The target was a T9SS type A sorting domain-containing protein from Barnesiella intestinihominis, and the sequence used may be just one domain of it. The binding site ran along exposed beta strands and their neighboring loops, mixing hydrophobic side chains with charged ones.

Target sequence: MRIYPTTVSGELFVCGAESPIYICNLAGHIVSIIDTTEEITVVDMSRLVAGVYLVRTGDKVVRLVKL

The binder was a 126-residue nanobody, which began as: QVQLVESGGGLVQAGDSLRLSCAASGRTAKKYSDGWFRQALGKEREFVAVILGRSGSTYYTDSVKGRFTISRDNAKNTVYLQMNSLKPEDTAVYYCARIEYLNGQVALDADYWDYWGQGTQVTVSS

Computed backbone of the complex, before any changes:
Amino acid sequence: MRIYPTTVSGELFVCGAESPIYICNLAGHIVSIIDTTEEITVVDMSRLVAGVYLVRTGDKVVRLVKL
Amino acid sequence: QVQLVESGGGLVQAGDSLRLSCAASGRTAKKYSDGWFRQALGKEREFVAVILGRSGSTYYTDSVKGRFTISRDNAKNTVYLQMNSLKPEDTAVYYCARIEYLNGQVALDADYWDYWGQGTQVTVSS
């Protein structure tokens, strides 16, 4: 799984991830679930408050920063 | 233009079960997911459960996990919420909702959801 950019204001791109993909805040709350079979998934981050988020898929976790 | 109509609410005792139904009508061409939200008096509308349209996977808010079950009957275009072991804290107006998505993203914030039912009252007395 790759994500980009790792510092994001609008759109996050997620490549090669197992569905579903969870976007979580640091408190552990899921804020979005992505249920797709696409190889490259566009995730809208534009309405999330600035902070650190975790992208979880299968047993993988990647950190990103929302501006 | 999707219409959602809830039914099955009522007054029950703590520990009882209740099943809510949400009948959907209107267009069917787009990808979507269905869910339930609730709003207690004086509080904001909160997420309860979702059933994902593509995979059929389900997700629940922590306070109802293990007690509530969301399911779908595609032939009847109807979504259900089975509520077991009801508590007074579950008292609220329950709303069925549908989120349409182009990229498979289901945000759990109510403001992202496109269609809403009128709501059905569930009251759980102690």

All structures, and all gains, losses and ties described here, were computed rather than measured. Numbering is sequential along each chain, not by an antibody scheme, and residues belong to the nanobody unless assigned to the target.

At the start, CDR3 lay along the target's V31–D35 stretch, pairing backbone to backbone through G104, V106 and L108. CDR2 gathered around target D35 and reached target Y22 and I33, while D111 and Y112 met target R47. Each variant was made from the best design so far, the incumbent, and compared with it.

The first variant was G53→E/Y59→F/L108→I. G53 had grazed target D35, Y59 had hydrogen-bonded to target Y22 and packed against it and I33, and L108 had rested on target I30. The variant was a poorer predicted binder. I108 gained hydrophobic contacts, but F59 lacked the hydrogen bond, E53 found no steady partner, and R54 lost its hold on target D35. Placing a carboxylate near that aspartate may have contributed.

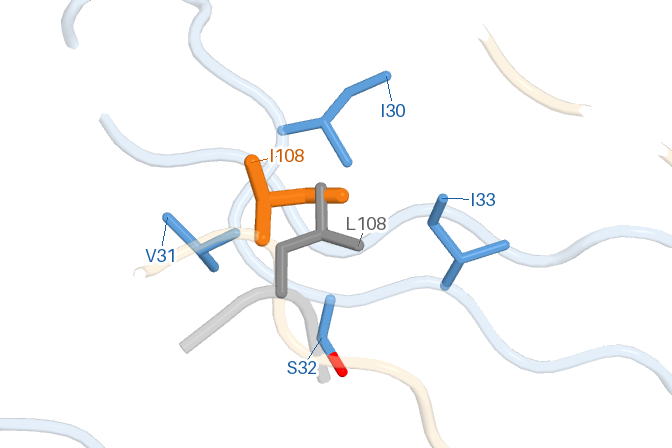
L108→I beside target I30, V31, S32 and I33, with the old side chain gray, the new one orange and the target's residues blue. Here and below, any dashes link polar atoms that lie close in one sampled model; the discussion ignores those that don't recur across predictions.

A107→L altered a CDR3 residue that only brushed target V31 and S32. This edit was computed to be favorable and gave a new incumbent. The leucine reached lightly toward target R47 and L48, while L52 and L108 gained packing on target I33 and V106 gained a backbone hydrogen bond to target S32. The larger side chain probably helped seat the loop, since its own contacts were slight.

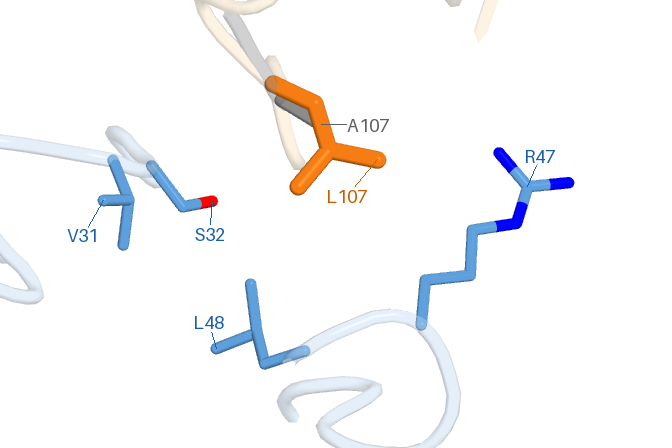
A107→L with target V31, S32, R47 and L48.

Next came R54→Q/G104→V. In the incumbent, R54 formed a salt bridge with target D35 and touched target S19, T36 and T37, while G104 bonded to that aspartate's backbone. Predicted affinity was essentially unchanged, so the incumbent stayed. V104 kept the backbone bond, and Q54 made no lasting contact. A new hydrogen bond from S57 to target D35 may have offset the arginine's loss.

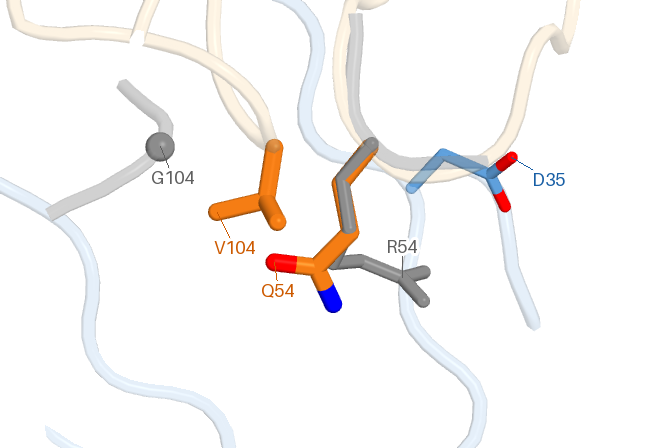
R54→Q/G104→V near target D35, with the old binder superimposed on the new pose.

R54→S/Y59→D/G104→K changed the same two positions along with Y59, which lay against target I30 and I33. The combination was expected to reduce affinity sharply. S54 kept only a backbone bond to target D35, and K104 added a salt bridge to target E38, but D59 scarcely reached the tyrosine's former partners. Trading a broad ring for a short, charged group beside hydrophobic residues was a plausible cause.

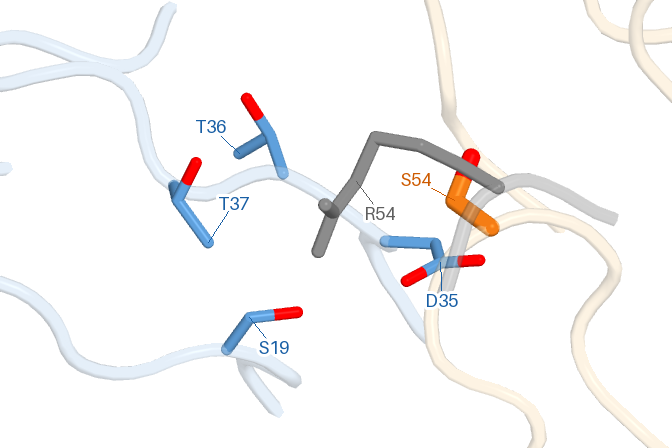
R54→S with target S19, D35, T36 and T37.

In L102→R/N103→G, the leucine had no steady target contact and the asparagine only skimmed target I34. The result was a better predicted binder and became the incumbent. R102 found no stable partner either, and G103 merely grazed target I34 and T36, so contacts did not explain the gain. Glycine may have eased the turn leading into the paired strand, but the two edits were not separated.

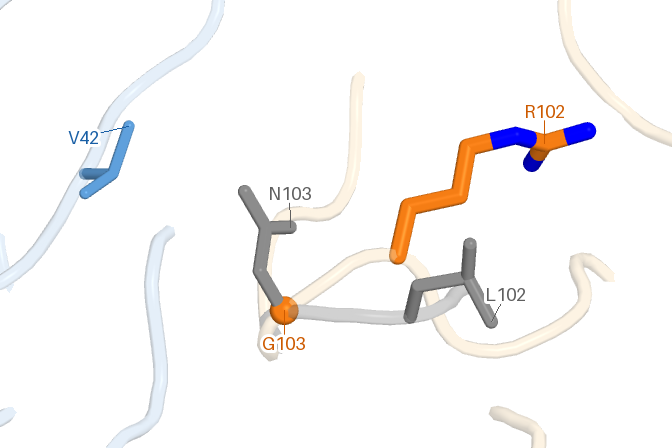
N103→G/L102→R near target V42.

R54→L/W113→F replaced the arginine paired with target D35 and a tryptophan that had no steady contact. It was computed to be strongly unfavorable. L54 still touched the aspartate but could not form a salt bridge, and F113 stayed off the target. L107, L108 and Y112 all lost contacts, suggesting that CDR3 had shifted.

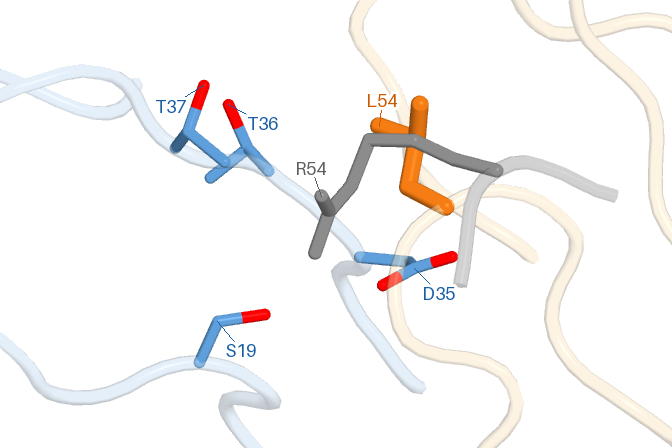
R54→L with target S19, D35, T36 and T37.

S55→T/V106→K/Y112→L involved three separate parts of the site. S55 had hydrogen-bonded to target D35, V106 had made backbone bonds to target S32 and I33, and Y112 had lain against target R47 and bonded to its backbone. This variant was a much poorer predicted binder. It could not be placed reliably on the target, so no new contacts could be read. Lysine may have suited the paired strand badly, though any of the edits could have been responsible.

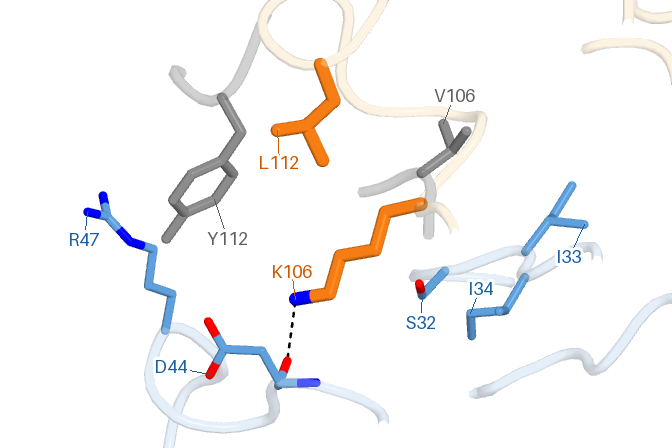
V106→K/Y112→L with target S32, I33, I34, D44 and R47.

K31→D/L107→A changed a CDR1 lysine with no steady contact and a leucine that now packed against target R47. The pair was expected to reduce affinity. D31 stayed away from the interface, A107 only brushed target V31 and S32, and R54 lost its salt bridge. This agreed with the earlier gain from leucine at 107, although a contribution from D31 could not be excluded.

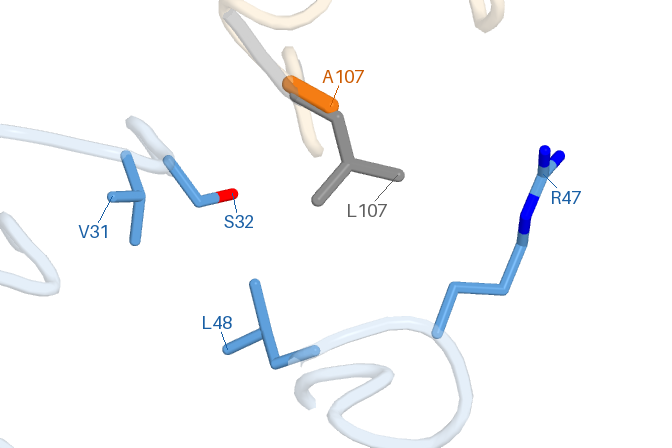
L107→A with target V31, S32, R47 and L48.

R54→L was then made alone, again removing the arginine that engaged target D35 and T36. It was computed to be unfavorable. The leucine kept packing and a backbone bond with the aspartate, but the salt bridge vanished, as did the bond from Y112 to target R47. Leucine was apparently a poor substitute in these polar surroundings. The loss was smaller than with R54→L/W113→F, implying that W113 mattered, perhaps by supporting CDR3.

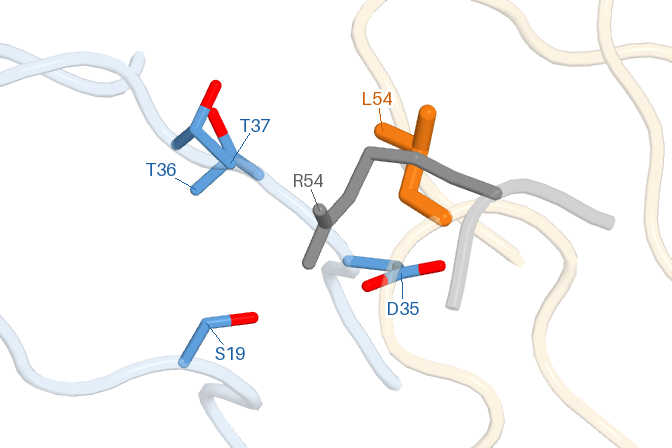
R54→L against target S19, D35, T36 and T37.

L52→A/Y59→L shrank two CDR2 side chains, the first resting on target D35 and the second spanning target P20, Y22 and I33. A far poorer predicted binder resulted. A52 still touched the aspartate, but L59 reached only target I30, and L108 slipped off target I33. Thinner coverage of this hydrophobic patch probably accounted for the decline.

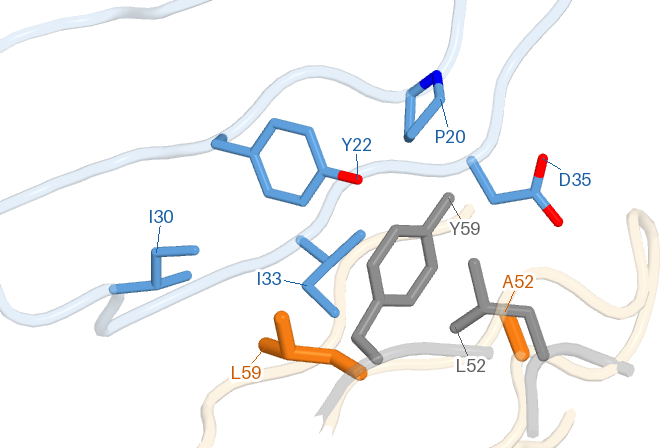
Y59→L/L52→A with target P20, Y22, I30, I33 and D35.

Y59→I/D109→W changed that tyrosine again, together with an aspartate that lightly touched target V31. The edits were expected to reduce affinity greatly. I59 held on to target Y22 and I33 but not P20, and W109 packed against target L48 while L108 lost packing on target V31. Isoleucine may have been a poor stand-in for the flat ring, or the bulky tryptophan may have disturbed its neighbor.

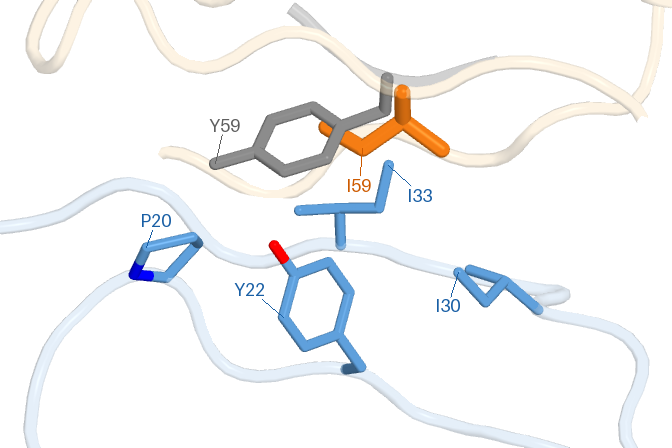
Y59→I with target P20, Y22, I30 and I33.

V106→I/L108→M concerned the paired strand, where V106 made backbone bonds to target S32 and I33, and L108 bonded to target V31 and covered I30, V31 and I33. The computed effect was neutral, and the incumbent was retained. Both new residues preserved those contacts, and I106 added packing on target I33, although Y59 lost its own there. These similar hydrophobic side chains seemed compatible with the strand pairing.

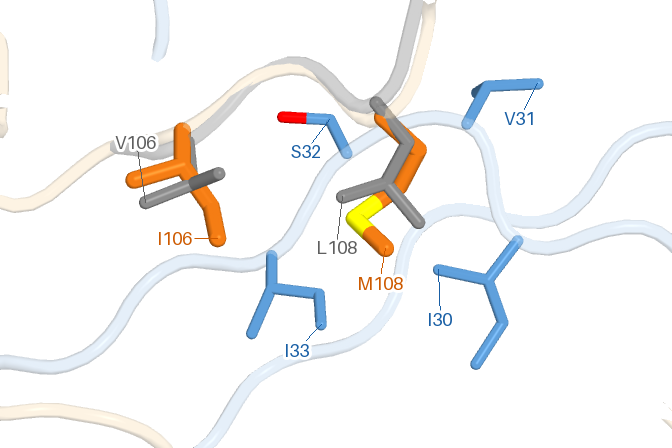
L108→M/V106→I along target I30, V31, S32 and I33.

L52→F/R54→S/S57→L reworked CDR2. L52 had leaned on target D35, R54 had formed the salt bridge with it, and S57 had lacked a steady partner. The set was expected to enhance affinity and became the incumbent. F52 covered target I33 as well as D35, L57 packed against target P20 and D35, and S54 no longer held the target. Broader hydrophobic packing apparently outweighed the lost salt bridge, though no single edit could be credited.

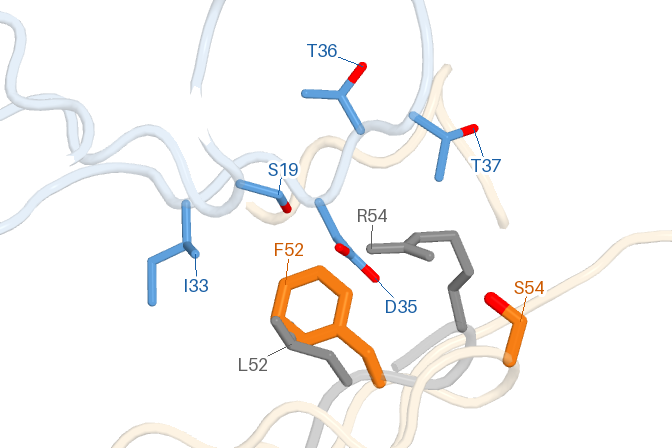
R54→S/L52→F with target S19, I33, D35, T36 and T37.

R102→L/L107→T replaced an arginine without steady contacts and a leucine lying loosely among target V31, S32, R47 and L48. The change was computed to be highly unfavorable. L102 packed against target D44 and T107 hydrogen-bonded to the backbone of target V31, while L108 lost its packing on that valine. Both edits moved away from residues introduced in earlier gains, and the new contacts evidently did not compensate.

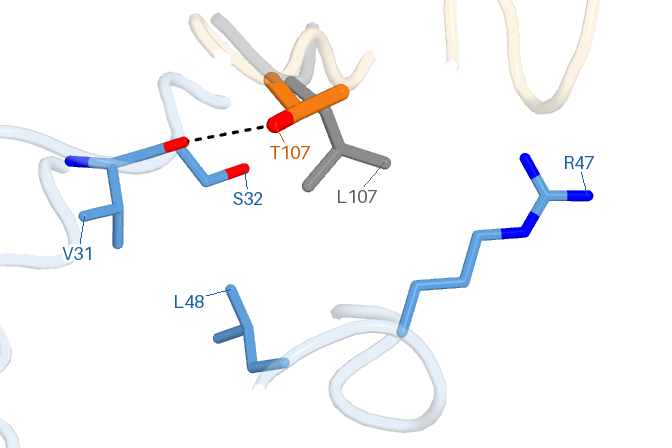
L107→T with target V31, S32, R47 and L48.

Y59→K/L108→Y/Y112→W followed. Y59 had covered target Y22, I30 and I33, L108 had packed and paired with target V31, and Y112 had engaged target R47. The variant was a markedly poorer predicted binder. K59 hydrogen-bonded to target Y22 and R102 gained a salt bridge to target D44, but Y108 and G104 both lost their backbone pairing, and W112 lacked the tyrosine's hydrogen bond. The larger ring at 108 may have pried the strands apart.

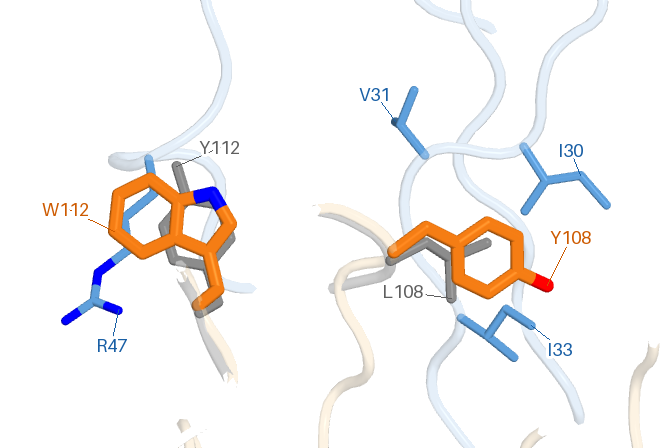
L108→Y/Y112→W with target I30, V31, I33 and R47.

F52→Y/V106→L/Y112→F made conservative changes to the ring on target I33 and D35, the valine paired with target I33, and the tyrosine on target R47. Together they were expected to reduce affinity substantially. Y52 added a hydrogen bond to the backbone of target I33, and L106 kept its backbone bonds, while F112 retained packing but lost its hydrogen bond. The contacts hardly explained so large a drop. The missing hydroxyl at 112 and leucine's weaker preference for strands were possible causes.

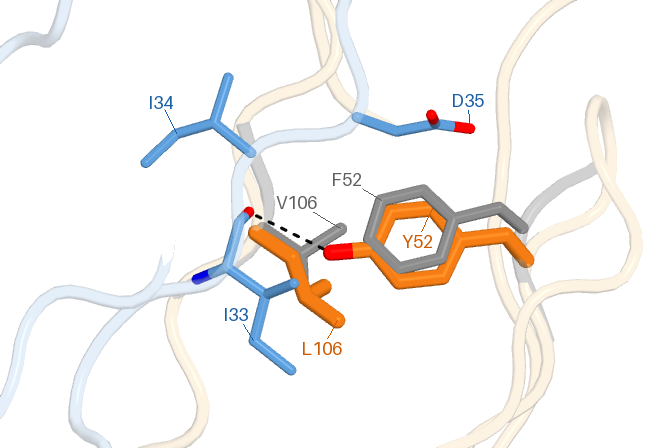
V106→L/F52→Y with target I33, I34 and D35.

F52→R/R102→E placed a positive charge where the ring had covered target I33 and D35, and reversed the charge of a residue with no steady contact. This was computed to be very unfavorable. Neither new side chain held the target, S55 lost its hydrogen bond to target D35, and L57 lost its packing. CDR2 had apparently pulled away without its hydrophobic support, and E102 may also have been repelled by target D44.

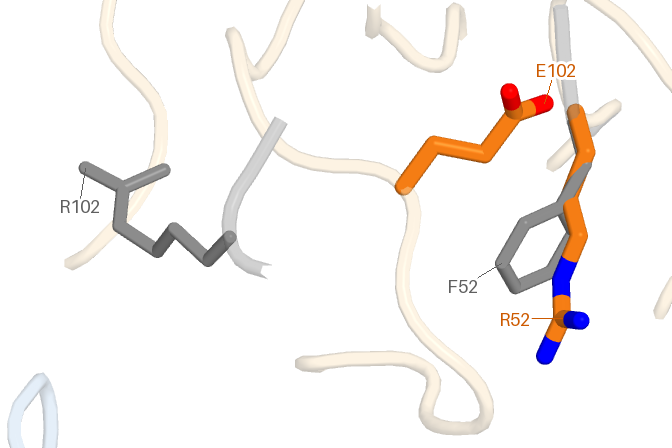
F52→R/R102→E, with the old binder superimposed on the new pose and no target residue near enough to be drawn.

The best design overall carried L52→F/R54→S/S57→L/L102→R/N103→G/A107→L. It was a far better predicted binder than the starting nanobody, and its interface was modelled with confidence.

Its sequence was: QVQLVESGGGLVQAGDSLRLSCAASGRTAKKYSDGWFRQALGKEREFVAVIFGSSGLTYYTDSVKGRFTISRDNAKNTVYLQMNSLKPEDTAVYYCARIEYRGGQVLLDADYWDYWGQGTQVTVSS

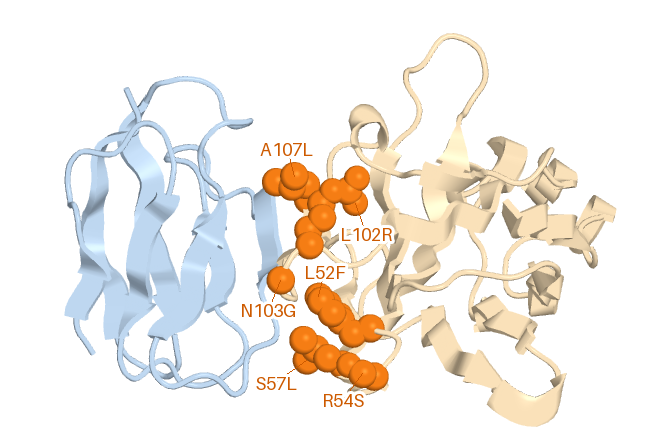
The whole final complex, with the target pale blue, the binder pale orange and the side chains that differ from the start shown as orange spheres.

For this target, the predictions favored a CDR3 that paired with the V31–D35 stretch through the backbones of positions 104, 106 and 108, with Q105 reaching target S32, I34 and D44. Valine or isoleucine suited 106, and leucine or methionine suited 108. Leucine was preferred to smaller residues at 107, and R102 with G103 was favored as a pair. In CDR2, they favored hydrophobic cover for target P20, Y22, I30 and I33, supplied by F52, L57 and Y59, with S55 hydrogen-bonding to target D35. The salt bridge from position 54 became dispensable alongside F52 and L57. Tyrosine at 112 offered both a ring and a hydrogen bond to target R47.

Every variant that replaced Y59 or Y112 was a poorer predicted binder, though each also carried other edits. With the same caution, the predictions argued against a small or charged residue at 52, lysine at 106, an aromatic ring at 108 and the loss of W113. New salt bridges at the rim did not rescue variants that gave up hydrophobic cover or backbone pairing.